# Residue replacements in an antibody Fv designed against antitoxin HicB

A lone tryptophan sits on a helix of the Lachnospiraceae antitoxin HicB, within a site that also includes strand residues and many acidic side chains. The binder is an antibody Fv directed at this surface. All structures and binding outcomes described here are computed, and none is measured experimentally.

Target sequence: MKNIMEYKDYLGSVEFSEEDEMFFGRVLGIHSLISYEDDNAKGLISDFHNSVDEYLKWCEGEERKAEKAYNR

Starting Fv: VH: EVQLVESGGGLVQPGGSLRLSCAASGFTSKASIWNWVRQAPGKGLEWVGQIGSKLKSYTTHYAESVKGRFTISRDDSKNSLYLQMNSLKTEDTAVYYCARESNILPQIGYWGQGTTVTVSS VL: DIVMTQTPLSLSVTPGQPASISCKSSQSLLDSNGYTYLNWVLQKPGQSPQRLIYEASDRASGVPDRFSGSGSGTDFTLKISRVEAEDVGVYYCMQNLDRLTFGQGTKLEIK

Folding the sequences together gives this model.
Amino acid sequence: MKNIMEYKDYLGSVEFSEEDEMFFGRVLGIHSLISYEDDNAKGLISDFHNSVDEYLKWCEGEERKAEKAYNR
Amino acid sequence: EVQLVESGGGLVQPGGSLRLSCAASGFTSKASIWNWVRQAPGKGLEWVGQIGSKLKSYTTHYAESVKGRFTISRDDSKNSLYLQMNSLKTEDTAVYYCARESNILPQIGYWGQGTTVTVSS
Amino acid sequence: DIVMTQTPLSLSVTPGQPASISCKSSQSLLDSNGYTYLNWVLQKPGQSPQRLIYEASDRASGVPDRFSGSGSGTDFTLKISRVEAEDVGVYYCMQNLDRLTFGQGTKLEIK
């Protein structure tokens, strides 16, 4: 199993900072820089989902086509 | 939809203290960077300070004009940002805005409606 | 601190005529991800600031296409192809690469 999450066709990385005792990551394969973090796995998943949802909402409000990873 | 609402402004005497709040509604990531920006009457926009996310240990930065007198904090459980202002001066008279730089790139900026602080004898 | 220098500080424009505002940063606003941290903000009389342009050239929602942003690195321009009465206000360039800093503002008036 890879350290990768998926939500609404977006892939997100999972990284851990031992110094900060925090999980973090970013959405892969798009120009936009979408990052998320939390100190536990359930929270990280939730923050990833929220960040993708906020991005999609923002794109809709800006009348922009949302980027899709890889061959989009 | 994300909305930012500032509160806590008012009239205060020089040397006094005041605490401003900014509440966010809607979805907000914990990775967000939050800023306070102010505008003195008839003047331009001036950055006051910012606070980073928990990953950055909530590190704060301040403009020199307010350093040592103002303190920024945040409460992620309430989606709220705070500005504690001590030792207020007449030159701190301004409309204070909160502004969110999203973790979805700084290309997303949300601004509040502002709250007015008047420092006068 | 990244210093933002705006010119001119004041414009008086006949309706229907173009306007152009220059913004110069003291260092490049392009990061290693290819994102340019330059924004244009409009404050209409009696209102809060509102976004016009982000990433140097991308229009925010609801911004008419007569507004366009251009430039790269340290030199940026906001253009209004045909000024309308509703365009009056103060225009600020703003960088968000390192903290937030603003230009001094350009007051646009209708002549």

Numbering is sequential along each chain and follows no antibody scheme. Binder residues are labelled heavy-chain or light-chain, and unlabelled residues belong to the target. Each mutant is made from, and compared with, the parent sequence, meaning the best design so far.

(1) Heavy-chain p.Phe27Tyr/p.Leu105Lys with light-chain p.Tyr35Phe/p.Tyr54His is predicted to bind much more tightly and becomes the parent sequence. In CDR-H1, phenylalanine only grazes the target, whereas tyrosine lies against Asp47 and Asn50 and hydrogen-bonds to Asp47, plausibly through its hydroxyl. The CDR-H3 lysine preserves backbone pairing with Leu33, and the CDR-L1 phenylalanine settles against His31, Ser32 and Leu33. The framework histidine keeps the Trp58 contact and adds a hydrogen bond to Glu62, although light-chain Arg51 loses its salt bridge there. No single replacement can be credited.

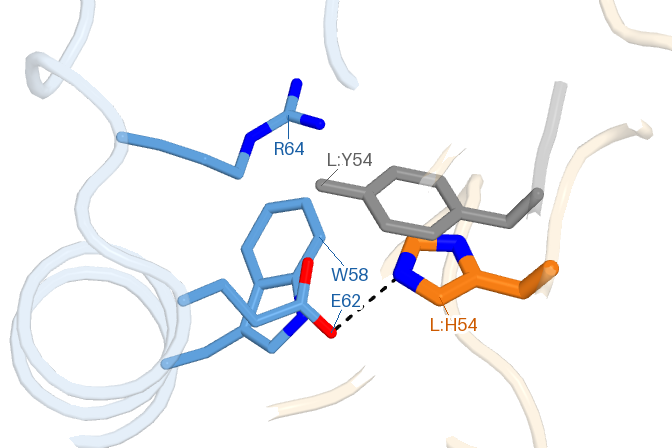
Light-chain p.Tyr54His is shown near Trp58, Glu62 and Arg64, with the old side chain gray, the new one orange and target residues blue. Dashes in these pictures mark polar contacts in a single prediction; the description keeps to bonds found in a majority of the models.

(2) Heavy-chain p.Lys105Gly/p.Gln107Leu with light-chain p.His54Tyr comes out far behind in the prediction. Glycine retains the backbone bond to Leu33 but has no side chain to rest against it, while leucine meets Trp58 as glutamine does. The restored tyrosine hydrogen-bonds to Arg64 instead of Glu62. Light-chain Phe35 also leaves Leu33, so thinner packing there may contribute.

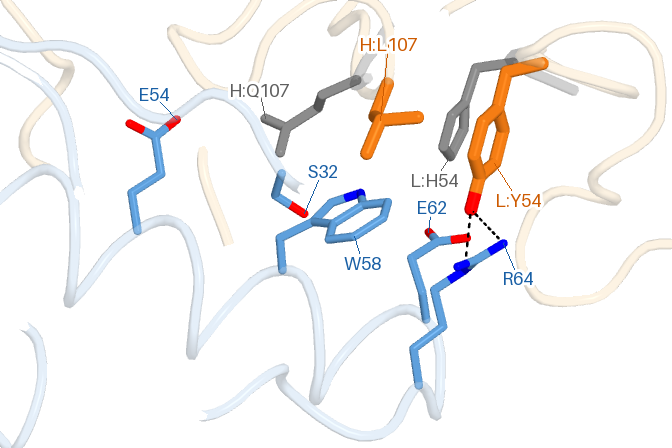
Light-chain p.His54Tyr and heavy-chain p.Gln107Leu are shown with Trp58, Glu62 and Arg64.

(3) Heavy-chain p.Tyr27Phe/p.Glu101Gln with light-chain p.Phe35Tyr/p.His54Tyr is a much poorer predicted binder. Heavy-chain Phe27 gives up Asp47, and light-chain Tyr54 loses hold of Trp58 and Glu62. New hydrogen bonds from light-chain Tyr35 to the His31 and Leu33 backbone apparently do not compensate. Heavy-chain residue 101 has no lasting target contact in either form.

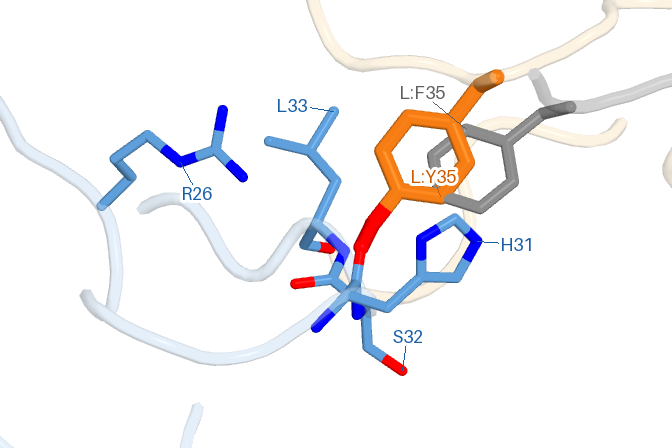
Light-chain p.Phe35Tyr is shown beside His31, Ser32 and Leu33.

(4) Heavy-chain p.Tyr27Asp/p.Ser53Arg/p.Ser102Arg with light-chain p.Phe35Met underperforms in silico. The arginines gain salt bridges to Glu37 and Glu54, respectively, but aspartate and methionine surrender most contacts of the rings they replace. Aspartate is probably also unwelcome near the like-charged Asp47. In CDR-H3, heavy-chain Asn103 loses its backbone pairing with Ser35.

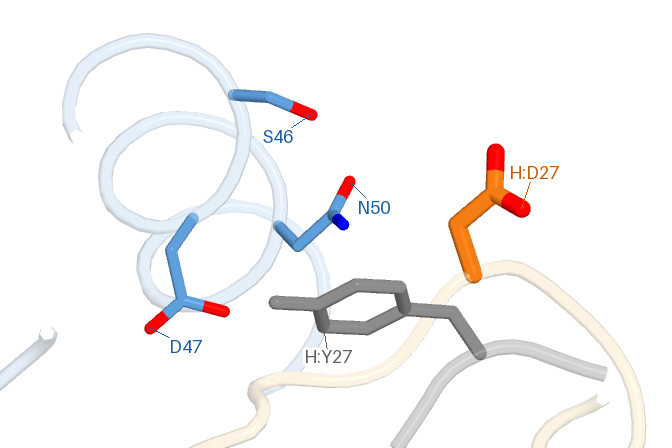
Heavy-chain p.Tyr27Asp is shown with Ser46, Asp47 and Asn50.

(5) Heavy-chain p.Ser29Asn/p.Asn103Trp/p.Pro106Val with light-chain p.His54Asn is expected to be a much weaker binder. Tryptophan trades the asparagine's hydrogen bonds to Ser35 and Ser51 for contact with Ile34, Glu54, Tyr55 and Trp58, and seems to crowd heavy-chain Ile104 away from Ile34. Heavy-chain Asn29 bonds to Ser35 and Ser51 instead of Asp47, the valine stays marginal, and light-chain Asn54 disengages.

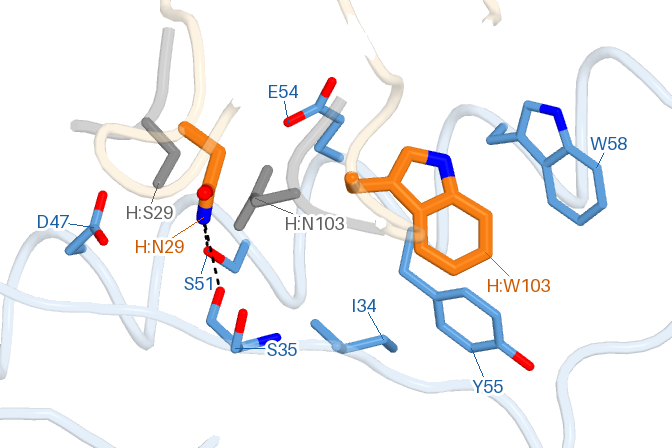
Heavy-chain p.Ser29Asn/p.Asn103Trp is shown with Ile34, Ser35, Asp47, Ser51 and Trp58.

(6) Heavy-chain p.Lys54Tyr/p.Asn103Trp/p.Lys105Ile/p.Gln107Arg underperforms severely in silico. The mutant cannot be placed reliably on the target, so its contacts are unknown. The replaced residues supply, among other interactions, the salt bridge to Asp39 and hydrogen bonds to Ser35 and Ser51, whose disruption may matter.

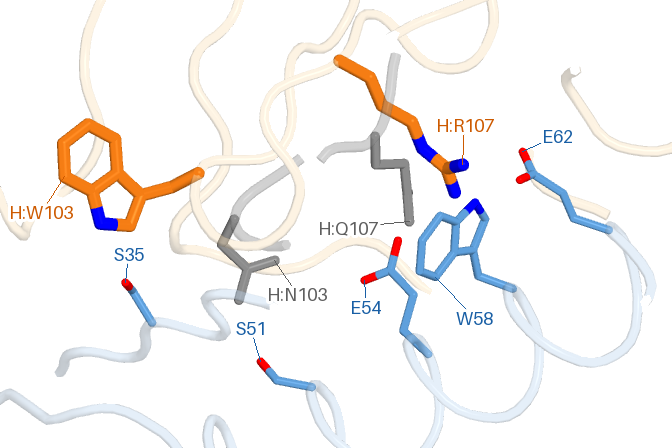
Heavy-chain p.Asn103Trp/p.Gln107Arg is laid onto the parent pose near Ser35, Ser51 and Trp58.

(7) Heavy-chain p.Thr28Ile/p.Ile108Val with light-chain p.Asp58Asn comes out ahead in the prediction, and all three replacements enter the parent sequence. Neither heavy-chain position contacts the target consistently before or after, and the CDR-L2 asparagine forfeits a salt bridge to Arg64. The contacts do not explain the gain.

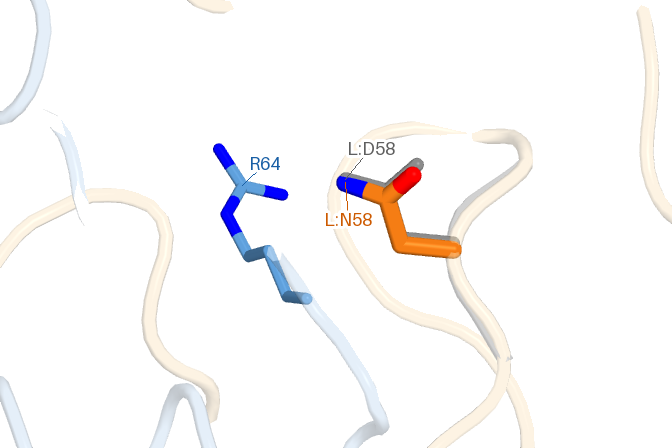
Light-chain p.Asp58Asn is shown beside Arg64.

(8) Heavy-chain p.Ser29Asn/p.Leu55Val/p.Ser57Gly/p.Lys105Leu is predicted to bind far more weakly. In CDR-H2, the shorter valine keeps Met22 but no longer reaches Phe24, and glycine drops a faint contact with Asp20. The CDR-H3 leucine holds Leu33 only through the backbone. Asparagine keeps the Asp47 bond and adds one to Ser51, so reduced packing is the likelier cause.

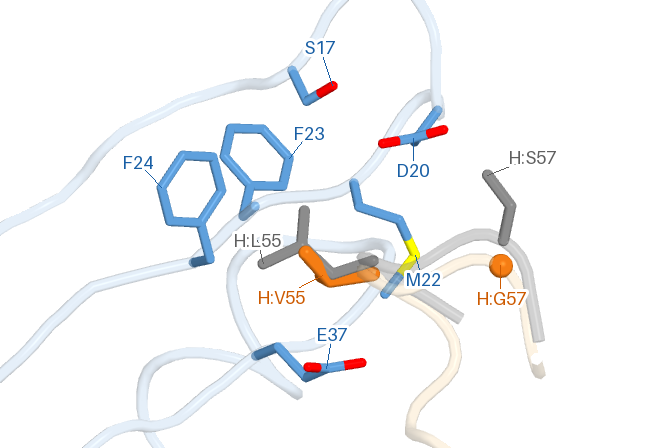
Heavy-chain p.Leu55Val/p.Ser57Gly is shown with Asp20, Met22, Phe24 and Glu37.

(9) With heavy-chain p.Ser29Arg/p.Ser53Asp/p.Arg100Thr, the Fv is a far poorer predicted binder, and its placement is uncertain. In the parent sequence, the serines hydrogen-bond to Asp47 and Glu37, and the arginine pairs with Glu54. Putting a carboxylate beside Glu37 and removing the charge opposite Glu54 are both plausible liabilities.

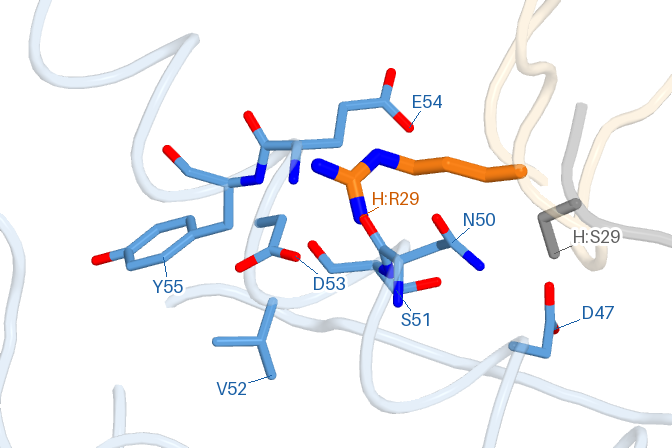
Heavy-chain p.Ser29Arg is superimposed on the parent pose near Asp47, Asn50, Ser51 and Glu54.

(10) Heavy-chain p.Lys30Arg/p.Ser53Asn/p.Gly109Val is expected to be a stronger binder and is carried forward as the parent sequence. Arginine preserves the lysine's packing and salt bridge with Asp38. Asparagine hydrogen-bonds to Glu37 as serine does, and also rests against it. The new valine has no stable target contact, but heavy-chain Val108 takes over from heavy-chain Gln107 against Trp58. A closer fit at Glu37 may help, although that replacement is not tested alone.

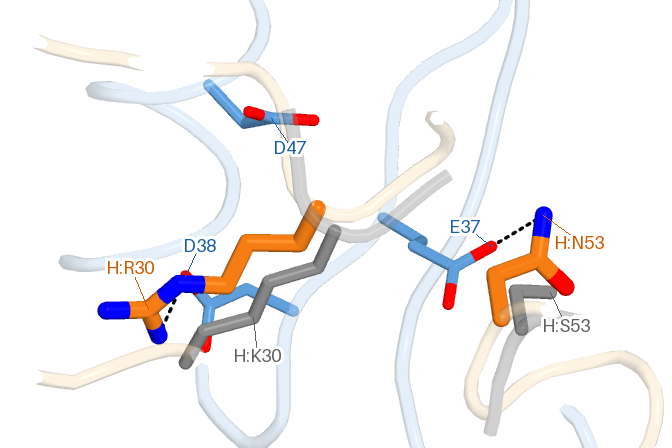
Heavy-chain p.Lys30Arg/p.Ser53Asn is shown with Glu37, Asp38 and Asp47.

(11) Heavy-chain p.Arg30Lys/p.Asn53Ser/p.Lys105Gly falls far behind in the prediction. The two reversions keep their polar bonds to Asp38 and Glu37 but lose the added packing at Glu37. Glycine this time loses even the backbone bond to Leu33, and heavy-chain Pro106 leaves Trp58, suggesting a less well-seated CDR-H3.

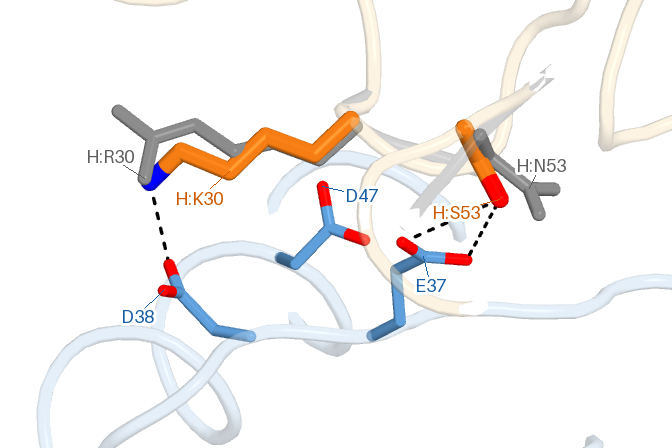
Heavy-chain p.Arg30Lys/p.Asn53Ser is shown with Glu37, Asp38 and Asp47.

(12) Heavy-chain p.Tyr27Phe/p.Ala31Gly with light-chain p.Ser61Tyr is predicted to bind much more weakly. Without its hydroxyl, the CDR-H1 ring lies against Asp53 and Glu54 instead of Asp47 and Asn50, and glycine loses alanine's fit against Tyr36 and Glu37. The light-chain tyrosine spreads over Gly61, Glu62 and Glu63, but heavy-chain Asn53 loses its Glu37 bond and heavy-chain Asn103 its Ser35 pairing, consistent with a shifted interface.

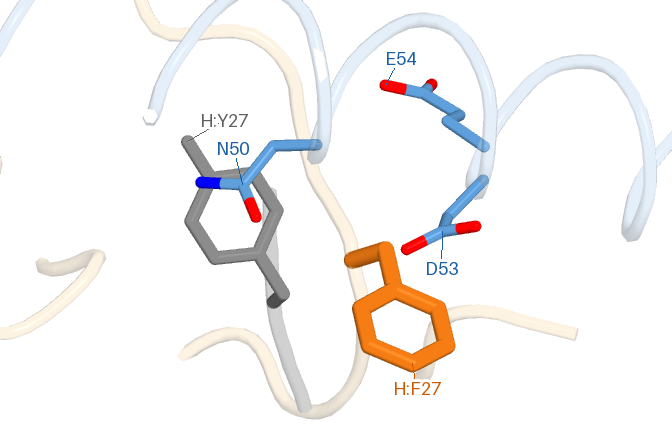
Heavy-chain p.Tyr27Phe is shown near Asn50, Asp53 and Glu54, with the parent laid onto the mutant pose.

(13) Heavy-chain p.Arg100Gly/p.Ser102Arg with light-chain p.Arg59Gln underperforms by a wide margin in silico. The Glu54 salt bridge passes to the new arginine, while glutamine loses only a glancing contact with Glu62. Heavy-chain Pro106 leaves Trp58, and light-chain His54 loses its Glu62 bond. Supplying the same charge from another loop position may therefore disturb the surrounding fit.

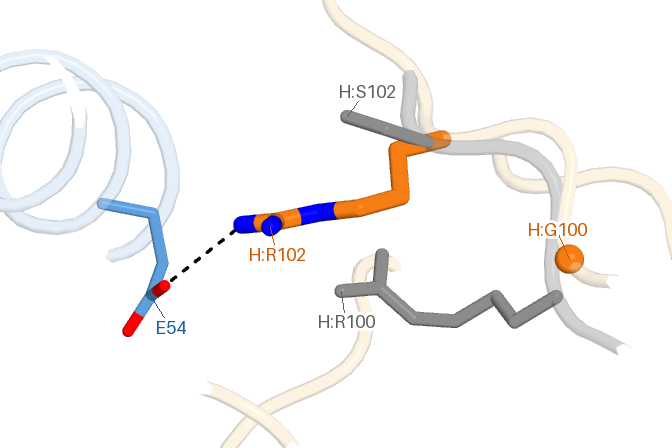
Heavy-chain p.Arg100Gly/p.Ser102Arg is shown beside Glu54.

(14) Heavy-chain p.Tyr27Phe/p.Ser102Thr/p.Tyr110Ala with light-chain p.Asn33Ser is expected to be a far weaker binder, and no trustworthy complex emerges. Of the replaced residues, only heavy-chain Tyr27 engages the target closely. Losing its hydroxyl may contribute, as might losing internal support from heavy-chain Tyr110.

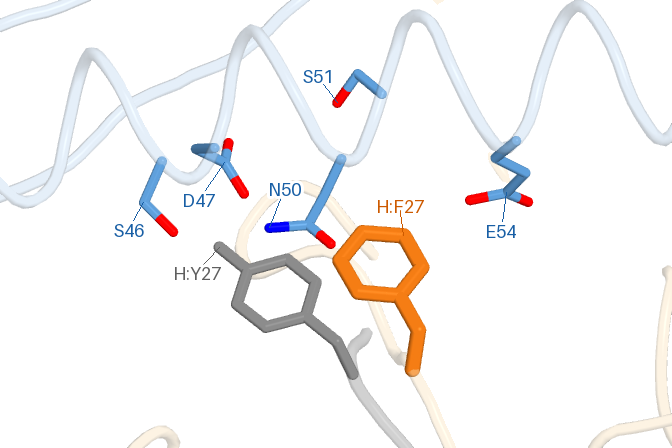
Heavy-chain p.Tyr27Phe is laid onto the parent pose near Asp47, Asn50 and Glu54.

(15) Heavy-chain p.Ser102Gly/p.Ile104Met with light-chain p.Asn33Ser/p.Arg59Phe yields a much poorer predicted binder. Methionine retains isoleucine's contacts with Ile34 and Tyr55 but exchanges Glu54 for Ser32 and Trp58, while heavy-chain Pro106 loses Trp58. The compact, branched isoleucine may suit this space better. The other replaced positions touch the target lightly at most.

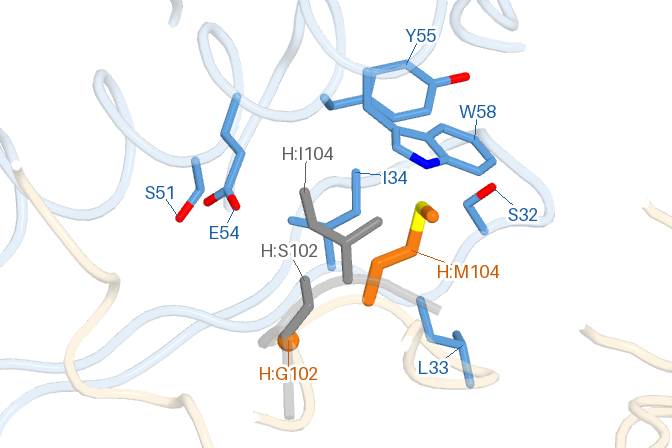
Heavy-chain p.Ser102Gly/p.Ile104Met is shown with Ser32, Ile34, Glu54, Tyr55 and Trp58.

(16) Heavy-chain p.Asn53Leu/p.Lys54Leu/p.Ser57Gly/p.Ser102His comes out far behind in the prediction. The leucines maintain packing with Glu37 and Met22, and histidine reaches Trp58. However, CDR-H2 loses its side-chain hydrogen bonds to Glu37 and Asp20 and its salt bridge to Asp39, probably leaving these carboxylates short of polar partners.

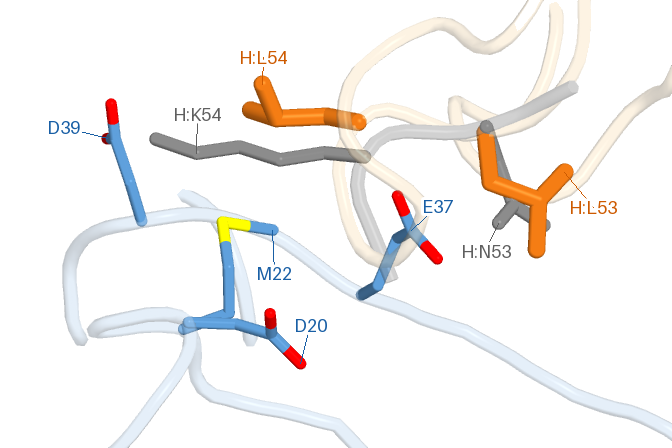
Heavy-chain p.Asn53Leu/p.Lys54Leu is shown with Asp20, Met22, Glu37 and Asp39.

(17) Heavy-chain p.Tyr27Phe/p.Arg30Lys with light-chain p.His54Tyr/p.Asn58Asp is predicted to bind more weakly. Phenylalanine stays against Asp47 and Asn50 but cannot make tyrosine's hydrogen bond. Lysine still pairs with Asp38, the light-chain tyrosine keeps both Trp58 and the Glu62 bond, and aspartate regains the Arg64 salt bridge. The missing hydroxyl is thus a reasonable, though unproven, explanation.

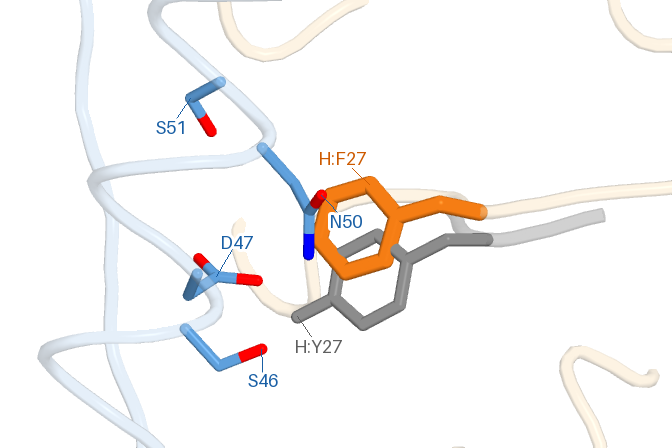
Heavy-chain p.Tyr27Phe is shown with Ser46, Asp47, Asn50 and Ser51.

(18) Heavy-chain p.Tyr27Trp/p.Ser29Gln/p.Ser57Ile with light-chain p.Asn58Asp greatly underperforms in silico. Its position on the target is too uncertain to assign contacts. The CDR-H1 partners of Asp47 both grow bulkier, and isoleucine lacks serine's hydroxyl for Asp20, and either change could spoil the fit.

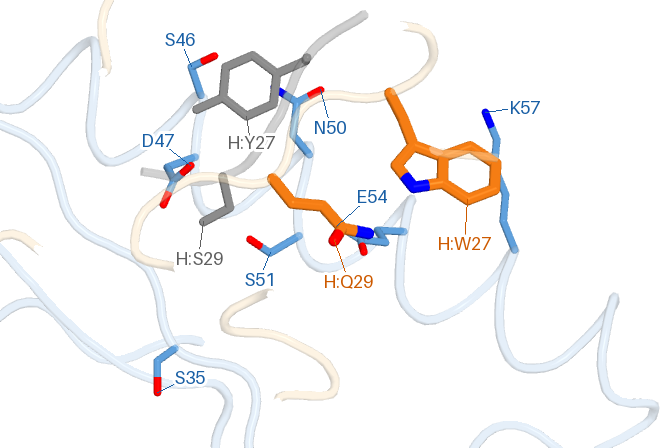
Heavy-chain p.Tyr27Trp/p.Ser29Gln is superimposed on the parent pose near Asp47, Asn50 and Ser51.

The best design overall is mutant 10, which includes the replacements of mutants 1 and 7. It is predicted to bind much more tightly than the starting Fv, and its interface is modelled with confidence.

Final Fv: VH: EVQLVESGGGLVQPGGSLRLSCAASGYISRASIWNWVRQAPGKGLEWVGQIGNKLKSYTTHYAESVKGRFTISRDDSKNSLYLQMNSLKTEDTAVYYCARESNIKPQVVYWGQGTTVTVSS VL: DIVMTQTPLSLSVTPGQPASISCKSSQSLLDSNGFTYLNWVLQKPGQSPQRLIHEASNRASGVPDRFSGSGSGTDFTLKISRVEAEDVGVYYCMQNLDRLTFGQGTKLEIK

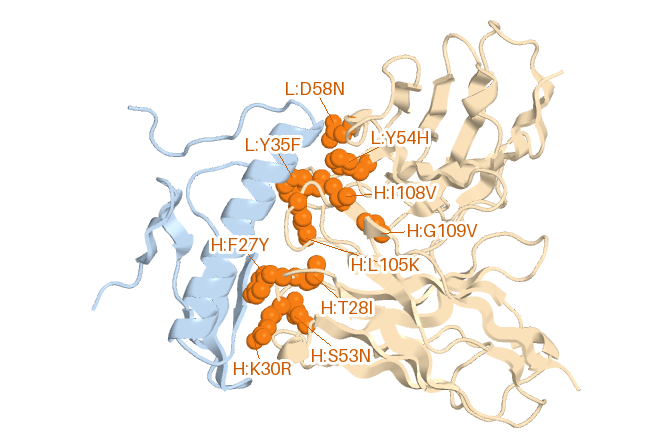
The whole final complex is shown with the target pale blue, the binder pale orange and side chains differing from the start as orange spheres.

Because every mutant combines several replacements, preferences at single positions are inferences. Along the acidic surface, the predictions favor hydrogen-bond donors and well-placed positive charges. Heavy-chain Tyr27 and heavy-chain Ser29 serve Asp47, heavy-chain Asn53 serves Glu37, and heavy-chain Ser57 serves Asp20. Basic residues at heavy-chain positions 30, 54 and 100 pair with Asp38, Asp39 and Glu54, respectively.

At the centre, the predictions favor a CDR-H3 whose backbone pairs with Ser35 and Leu33 through heavy-chain Asn103 and heavy-chain Lys105, with heavy-chain Ile104 between them against Ile34 and Tyr55. Nonpolar contact comes also from heavy-chain Leu55 at Met22 and Phe24, heavy-chain Ala31 at Tyr36, and light-chain Phe35 at Leu33. Trp58 is covered by heavy-chain Pro106, heavy-chain Val108 and light-chain His54, which also bonds to Glu62.

The predictions disfavor combinations that replace heavy-chain Tyr27 or heavy-chain Lys105, put tryptophan at heavy-chain position 103, introduce glycine into the contacting loops, or present acidic or nonpolar side chains to Glu37 and Asp39 in place of polar partners. Extra salt bridges do not appear to make up for lost backbone pairing and close packing.